# A helical minibinder against a NusG-like domain

The target was a NusG-like N-terminal domain-containing protein from Bacillota, possibly represented here by a single domain. The binder was a helical protein of 83 residues.

Target sequence: MNNEHWYVLLTIRSKEEEVCKYLNENDGIYAFSPKMEFYHRVSKQIQQRSLFGGYVFVVSKLSQVEVDAIFKKFPLQSVFIHELKYEEEVSALTDEEIRILNMLLDDEKVLRMSYGELVNNKIHVTQGPLKNMDDYIVKYDKHNRLATLNLSFLNQIWKVGVTIPE

Starting binder sequence: MDKERLIELLVRLYNDVMEFYEDYEDDLTPEERREFKRLLREILDAIDSVKKGQDVAEGMRELEEFRKEYQRLVEKVLERLRQ

Backbone model:
């Protein structure tokens, strides 16, 4: 079936790309940290930041034992790495969680800004990756243009960019 | 609770604090910015201490103290901005 595995590392927020750069030097490894578009209030521009701060996903056909050997060789002492494992040594992500990520992220692993409107005091998304996901939105931070989703994923709450144009 | 889980919880807290700081940095007073930077530094120090063999029970106590301080700082900032 699908013989690629997804492994999960936790590092300090802002060090995700440094971790990915090192890991991607290894043959058979694809490491990335999902990004999202958000509204940066000071510059009044859409910018990118980590979708899940500190999280790095490693996609590989290598087994858990083989990737662990690579992770133990990590040479950067200034960069902390901690692998997340389930108690039973099972993949940290289910097939369903991987499918949701792939549905929402574009080819550059970015969750692009969604656009919507208020309908009866609820967000209705009209454009963007969150289209047809209105029922998952439980909170909207107008100040930062961030929607909170009722999607649990690695014990992380999703905060994603949603803009209501004036 | 084991060492690996404690480290995970401390790193998650650090990342949460940093995210709030980044989101609200321009809304913070200079004193508030110093308070957040101190908390961030203290959490990093605690992570390092646990990695170097600090007693897990003591690390858990520090984690709870950091959580309380984070809550206090966030409530202080958001209450001020609401006015």
């Amino acid at each position: 079936m699908n013989n690629e595995h997804w492994y999960v590392l936790l590092t300090i927020r802002s060090k995700e790309e440094e971790v990915c750069k090192y890991l991607n030097e290894n043959d058979g490894i694809y490491a990335f940290s999902p990004k999202m578009e958000f509204y940066h209030r000071v510059s009044k521009q859409i910018q990118q930041r980590s979708l899940f701060g500190g999280y790095v996903f490693v996609v590989s056909k290598l087994s858990q034992v083989e990737v662990d050997a690579i992770f133990k060789k990590f040479p950067l002492q200034s960069v902390f790495i901690h692998e997340l494992k389930y108690e039973e040594e099972v993949s940290a992500l289910t097939d369903e969680e991987i499918r949701i990520l792939n549905m929402l992220l574009d080819d550059e692993k970015v969750l692009r800004m969604s656009y919507g409107e208020l309908v009866n005091n609820k967000i209705h998304v009209t454009q963007g990756p969150l289209k047809n996901m209105d029922d998952y939105i439980v909170k909207y931070d107008k100040h930062n243009r961030l929607a909170t989703l009722n999607l649990s994923f690695l014990n992380q709450i999703w905060k994603v960019g949603v803009t209501i144009p004036e | 609770m084991d060492k690996e889980r404690l480290i995970e919880l401390l790193v998650r807290l650090y990342n949460d604090v940093m995210e709030f700081y980044e989101d609200y940095e321009d809304d913070l007073t200079p004193e508030e910015r110093r308070e957040f930077k101190r908390l961030l530094r203290e959490i990093l120090d605690a992570i390092d201490s646990v990695k170097k063999g600090q007693d897990v029970a003591e690390g858990m106590r520090e984690l709870e103290e950091f959580r309380k301080e984070y809550q206090r700082l966030v409530e202080k900032v958001l209450e001020r901005l609401r006015q």

The site combined target strands bearing Leu10, Arg49 and Tyr55 with loops bearing Ile12, Arg13, Arg41, Val42, Phe80 and His82. The binder lay across it mainly through helix 1. All structures were modeled, and the effects on binding are estimates that no experiment has tested. Each mutant was compared with its parent, the best design up to that point.

## 1. N15Y+D26M+L44I+I47Y

Binder Asn15 hydrogen-bonded to the backbone of target Thr11, Arg13 and Gly53 and packed against Ile12 and Arg13. Asp26 rested on target Val42, while Leu44 and Ile47, in helix 2, grazed Ile12. Set against the parent, the mutant was predicted to bind far more weakly. No reliable binding arrangement emerged. A bulky tyrosine probably could not reproduce the small amide's backbone bonds, although the other changes may have contributed.

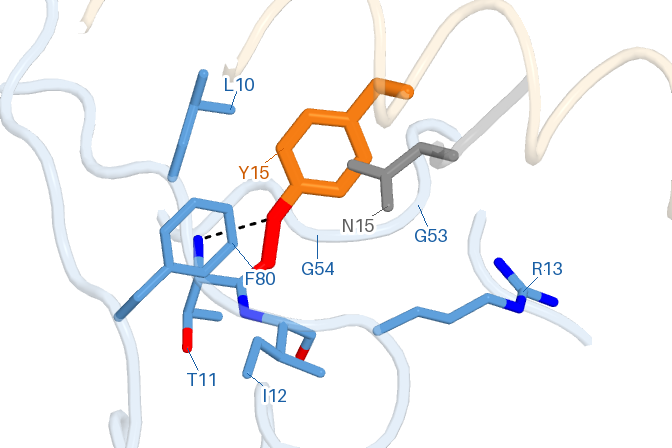
N15Y is shown near target Thr11, Arg13 and Gly53, with the old side chain gray, the new one orange and target residues blue. The close-ups each come from a single predicted structure, whose polar contacts are dashed; the description keeps to bonds found in a majority of the models.

## 2. E4I+R12E+N15D

Binder Glu4 and Arg12 hydrogen-bonded to target His82 and Tyr55, respectively, and Asn15 to the target backbone. With these three replaced, the modeled association deteriorated sharply, leaving its geometry uncertain. Aspartate matches asparagine in size but cannot donate a side-chain hydrogen bond, which may have left backbone carbonyls facing a negative charge.

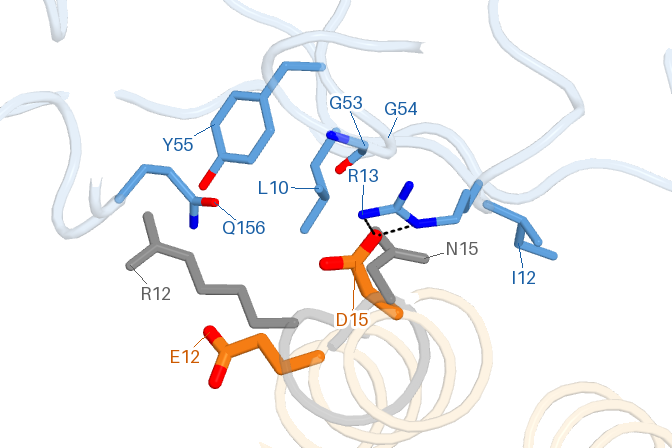
N15D and R12E are shown near target Arg13, Gly53 and Tyr55.

## 3. R12V+Y14L+N15L

Binder Tyr14 lay against target Ile12, between Arg12 and Asn15 with their hydrogen bonds. When all three became aliphatic, predicted affinity decreased greatly, and the binder could not be placed with confidence. Added hydrophobicity apparently did not compensate for the missing polar groups.

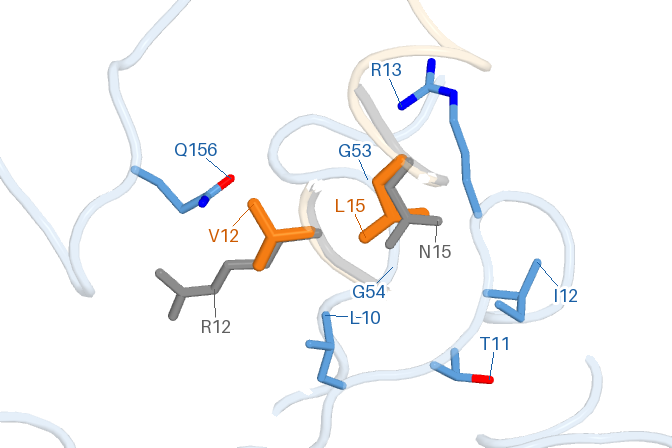
N15L and R12V, overlaid on the parent's pose, are shown near target Leu10, Thr11 and Arg13.

## 4. E4K+V11K+Y14S+N15V

Binder Val11 nestled among target Leu10, Ile12 and Phe80. It was changed along with Glu4, Tyr14 and Asn15, the partners of His82, Ile12 and the target backbone. Computed affinity was far lower than the parent's, with no dependable pose. Lysine presumably suited the nonpolar patch poorly, and valine at 15 offered no side-chain hydrogen bonds.

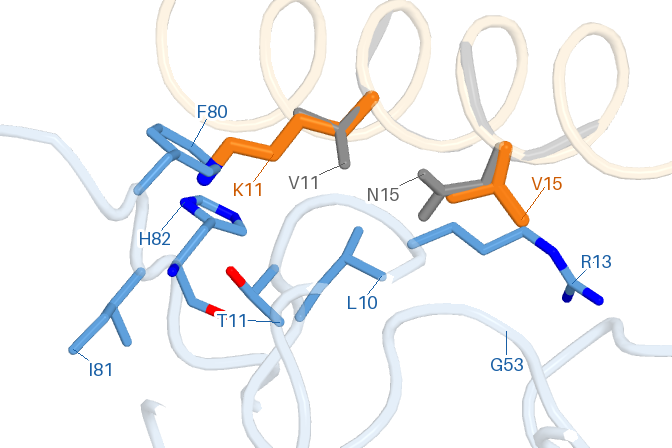
N15V and V11K, overlaid on the parent's pose, are shown near target Leu10, Arg13 and Phe80.

## 5. I7F+E19D+D23W+D27W

Binder Ile7 packed against target Phe80. Glu19 and Asp23 formed salt bridges with target Arg49, and Asp27 with Arg41. For predicted binding, the changes were about neutral, and the starting design remained the parent.

Phe7 kept the Phe80 contact, and Asp19 paired with both Arg13 and Arg49. Trp23 covered target Phe38, Arg49, Asn144 and Leu146, while Trp27 lay on Arg41 and Val42. The new packing may have offset the lost salt bridges.

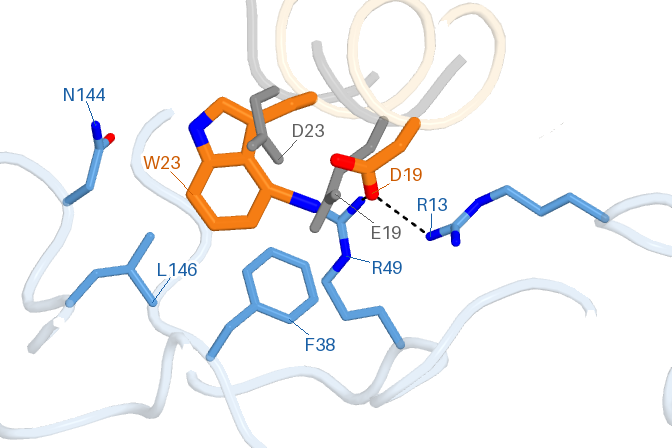
D23W and E19D are shown near target Arg13, Phe38, Arg49 and Leu146.

## 6. E8V+R12Y+K51R

Binder Glu8 touched target His82 and Leu84, Arg12 bonded to Tyr55, and Lys51 in helix 2 lay on Phe80. Against the parent, the mutant's computed binding was superior, and all three changes were carried forward.

Val8 retained the His82 contact, Tyr12 packed against target Leu10, and Arg51 brushed Leu76, Val79 and Phe80. Uncharged side chains at 8 and 12 plausibly suited this largely nonpolar surface better.

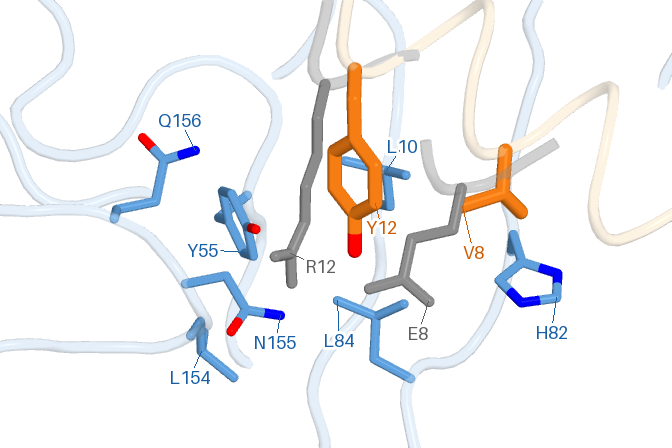
R12Y and E8V are shown near target Leu10, Tyr55, His82 and Leu84.

## 7. E19P+E22R+I47M

Binder Glu19 and Glu22 lay against target Arg13, Glu22 forming a salt bridge, while Ile47 skimmed Ile12. With these changes, the predicted association weakened greatly.

Met47 packed against Ile12 and Pro19 still touched Arg13, but Arg22 brought positive charge close to target Arg13 and Arg49. Binder Glu4 also stopped packing against His82. Repulsion and a proline within helix 1 were both likely liabilities.

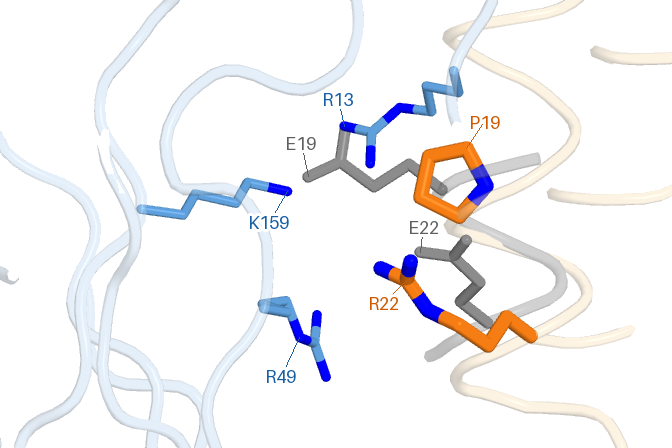
E22R and E19P are shown near target Arg13 and Arg49.

## 8. Y12H+Y14E+Y24K

Binder Tyr12 and Tyr14 packed against target Leu10 and Ile12, respectively, and Tyr24 had no consistent partner. The mutant's expected affinity fell steeply.

His12 bonded to Tyr55 in place of the Leu10 contact, Glu14 only grazed Ile12 and Arg13, and Lys24 made no lasting contact. Binder Val11 left Ile12, and Asn15 exchanged its Thr11 bond for one to Gly53. Thinner nonpolar packing may have unsettled the middle of the interface.

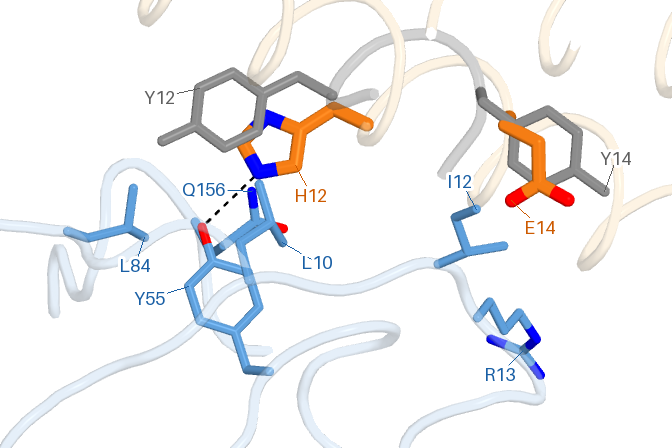
Y12H and Y14E are shown near target Leu10, Ile12 and Tyr55.

## 9. N15V+Y24L+D27Y

Binder Asn15 bonded to the backbone of target Thr11 and Arg13, Asp27 paired with Arg41, and Tyr24 made no regular contact. Predicted affinity was much lower than the parent's, and no convincing complex was obtained. Since position 27 had accommodated tryptophan in mutant 5, suspicion fell chiefly on the loss of Asn15.

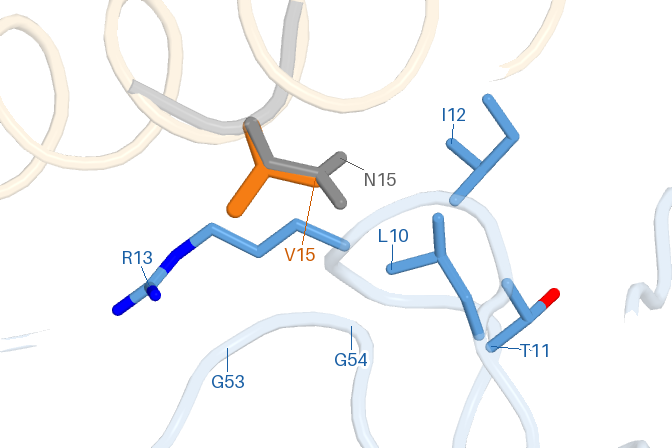
N15V, overlaid on the parent's pose, is shown near target Thr11, Ile12 and Arg13.

## 10. E4H+I47T+R51K

Binder Glu4 bonded to and packed against target His82. In helix 2, Ile47 lightly touched Ile12, and Arg51 skirted the Phe80 loop. For modeled binding, the combination was detrimental.

His4 merely brushed His82, Thr47 lost touch with the target, and Lys51 still grazed Leu76 and Phe80. The missing His82 hydrogen bond was the most evident candidate cause.

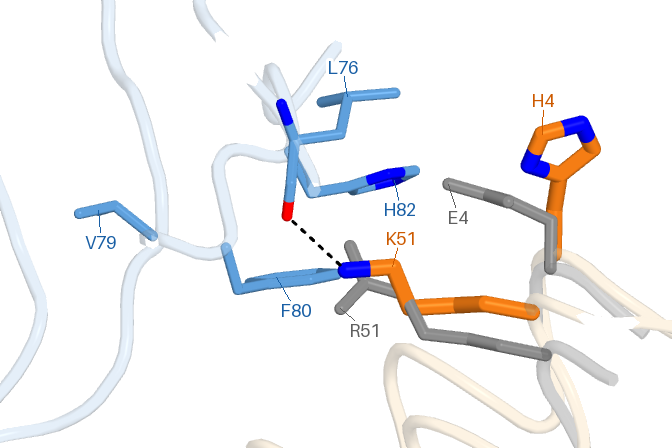
R51K and E4H are shown near target Leu76, Phe80 and His82.

## 11. V8A+V11A+Y12R

Binder Val8 contacted target His82, Val11 met Leu10, Ile12 and Phe80, and Tyr12 covered Leu10. Compared with the parent, the mutant was predicted to be the inferior binder.

Ala8 still reached His82, but Ala11 fell short of Ile12, and Arg12 made only glancing contacts. The bond between binder Glu4 and His82 disappeared too. The nonpolar surface was probably less well filled.

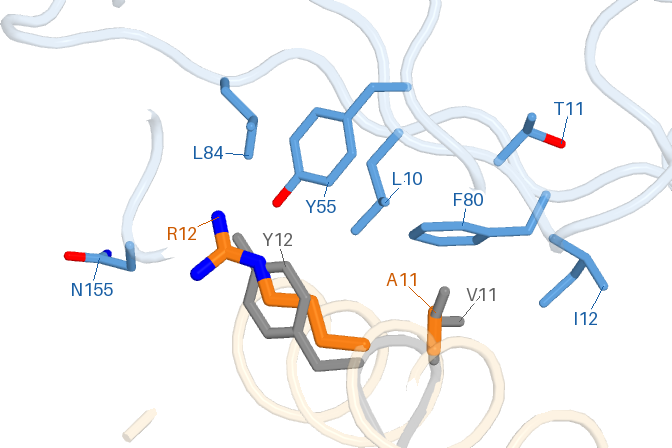
V11A and Y12R are shown near target Leu10, Ile12 and Phe80.

## 12. I7T+D23E+D26Q+R41Q

Binder Ile7 lay on target Phe80, Asp23 paired with Arg49, and Asp26 touched Val42. The binder's own Arg41, in helix 2, had no steady partner. With these changes, the computed association improved, and this mutant became the parent.

Gln26 packed along target His40, Arg41 and Val42 and bonded to the backbone of the latter two. Glu23 reached Lys159 and Leu146, though it also approached the like-charged Asp141. Thr7 kept the Phe80 contact, and Gln41 remained unengaged. The longer side chains at 23 and 26 may have secured this end of helix 1.

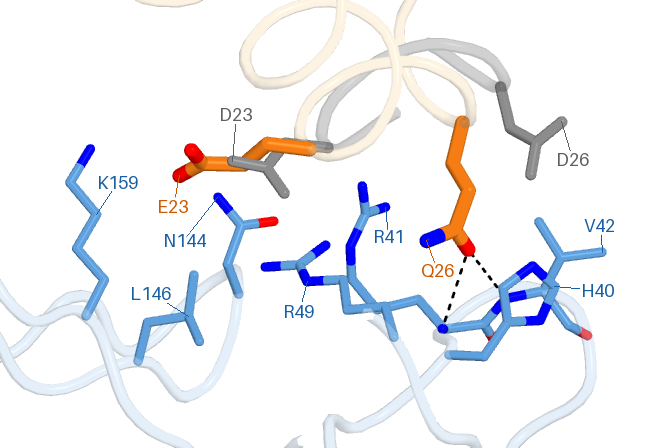
D26Q and D23E are shown near target His40, Arg41, Val42 and Lys159.

## 13. E4R+Y12F+E23D

Binder Glu4 bonded to target His82, Tyr12 packed against Leu10, and Glu23 paired with Lys159. Predicted affinity was roughly maintained, and the parent was kept.

Arg4 preserved the His82 bond and Phe12 the Leu10 contact, suggesting that neither a negative charge at 4 nor a hydroxyl at 12 was essential. Asp23 paired with Arg49 and Lys159. New links from binder Glu19 to Lys159 and from Arg51 to the Gln77 backbone brought no evident net gain.

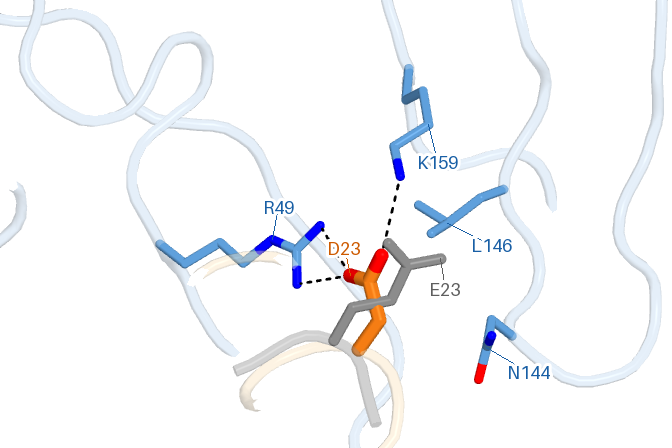
E23D is shown near target Arg49, Leu146 and Lys159.

## 14. E4K+Y24D+L44V

Binder Glu4 engaged target His82, Leu44 now packed against Ile12, and Tyr24 had no stable contact. Computed affinity was lower than the parent's.

Lys4 scarcely reached His82, and neither Val44 nor Asp24 held the target, although binder Glu23 gained a salt bridge to Arg49. As arginine had been tolerated at 4, the lost contacts were a likelier cause than charge reversal there.

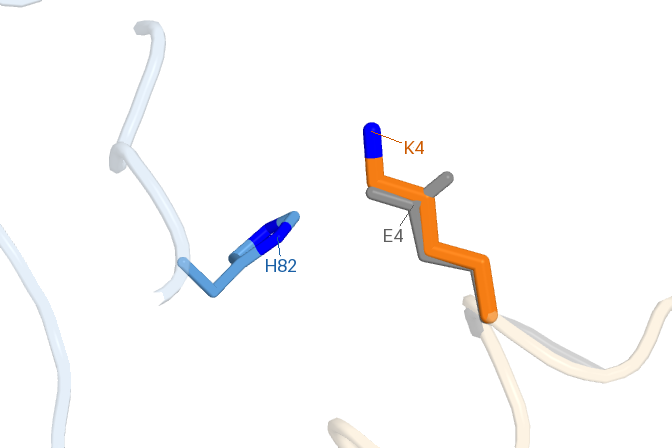
E4K is shown beside target His82.

## 15. E22P+Q26S+D27N

Binder Glu22 and Asp27 formed salt bridges with target Arg13 and Arg41, and Gln26 gripped the backbone of Arg41 and Val42. For predicted binding, the changes were strongly detrimental.

None of the new residues kept a steady contact. Binder Glu23 also lost Lys159, and Leu44 lost Ile12. Proline may have distorted the helix just where two charges and the long amide had been removed.

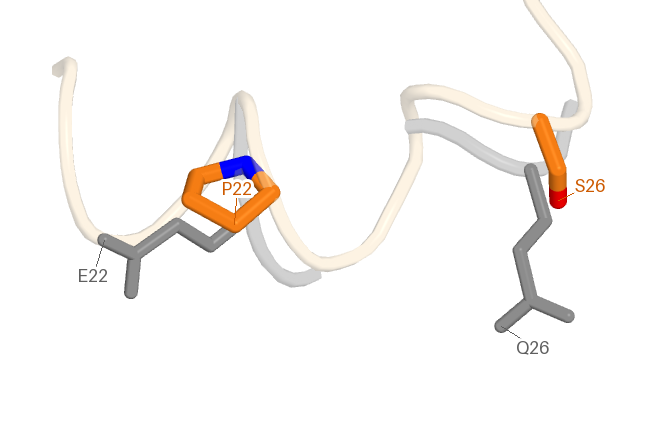
Q26S and E22P are shown with the parent overlaid on the mutant's pose, with no target residue near enough to draw.

## 16. E4D+V11I+E23N+Y24M

Binder Glu4 bonded to target His82, Val11 touched Leu10, Ile12 and Phe80, Glu23 paired with Lys159, and Tyr24 lacked a partner. Set against the parent, the mutant's modeled binding was far inferior.

Asp4 touched His82 without a hydrogen bond, Asn23 traded the salt bridge for a hydrogen bond to Arg49, and Met24 stayed unengaged. Ile11 and binder Thr7 both lost Phe80, which Ile47 picked up. The extra bulk at 11 may have shifted a close fit.

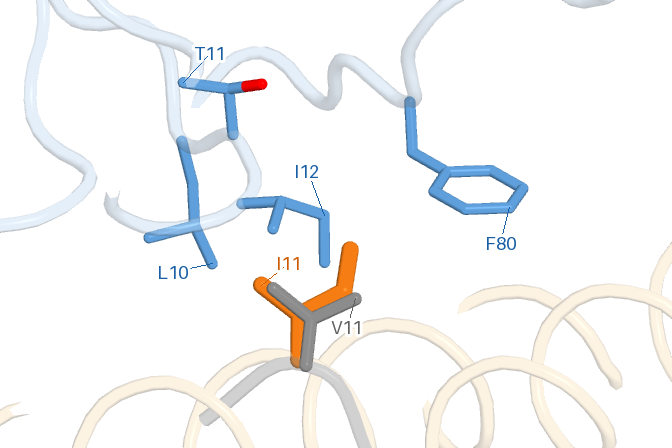
V11I is shown near target Leu10, Ile12 and Phe80.

## 17. Y14H+M18A+E19G

Binder Tyr14 packed against target Ile12, and Met18 and Glu19 against Arg13. With these smaller side chains, the predicted association improved, and the changes were kept.

Ala18 still packed against Arg13, whereas His14 grazed Ile12 and Arg13, and Gly19 just brushed Arg13. These sparser contacts did not explain the gain.

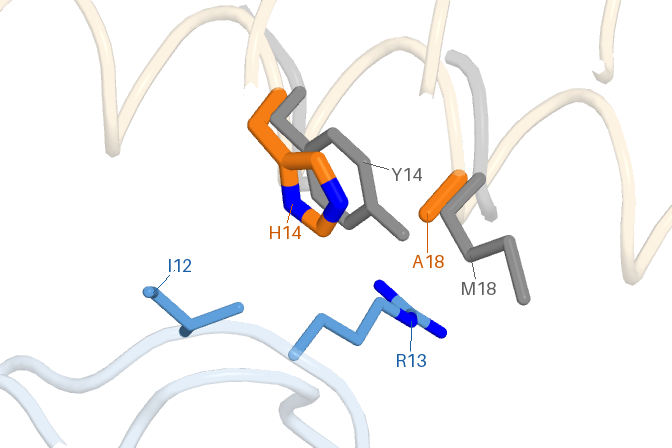
Y14H and M18A are shown near target Ile12 and Arg13.

## What the target favored

Mutant 17 was the best design overall, combining its own changes with those of mutants 6 and 12. Its interface was modeled with confidence, and its predicted binding far exceeded that of the starting design.

Final binder sequence: MDKERLTVLLVYLHNDVAGFYEEYEQDLTPEERREFKRLLQEILDAIDSVRKGQDVAEGMRELEEFRKEYQRLVEKVLERLRQ

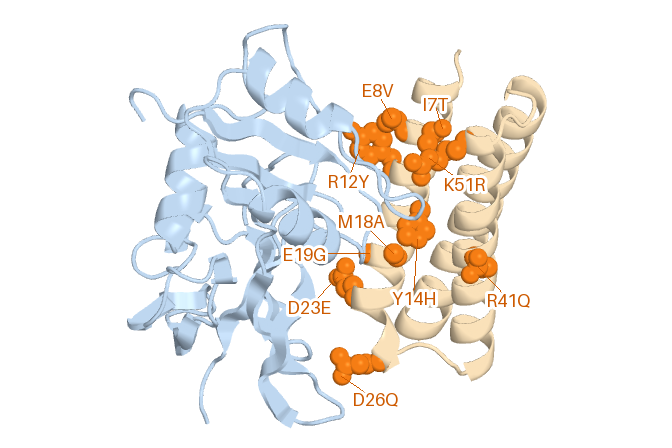
The final complex is shown with the target pale blue, the binder pale orange and the side chains that differ from the start as orange spheres.

Because changes always came in groups, preferences at single positions were inferences. The predictions most consistently favored asparagine at binder position 15, bonded to the backbone of target Thr11 and Arg13. Beside it, they favored nonpolar cover for target Leu10, Ile12 and Phe80, supplied by valine at 11, tyrosine or phenylalanine at 12 and leucine at 44. Thr7 and Arg51 also lay on Phe80, and small residues were accommodated at 18 and 19.

At one end of helix 1, the predictions favored glutamate or arginine at 4, hydrogen-bonded to target His82, with valine nearby at 8. At the other, they favored glutamine at 26 against the backbone of target Arg41 and Val42, and acidic residues at 22, 23 and 27 facing Arg13, Lys159 and Arg41, although tryptophans at 23 and 27 were tolerated in one mutant.

The predictions argued against replacing Asn15, resizing or charging position 11, placing positive charge at 22, or putting proline in helix 1. Every mutant that replaced Tyr24 also had weaker predicted binding, though its lack of target contact left any role unexplained.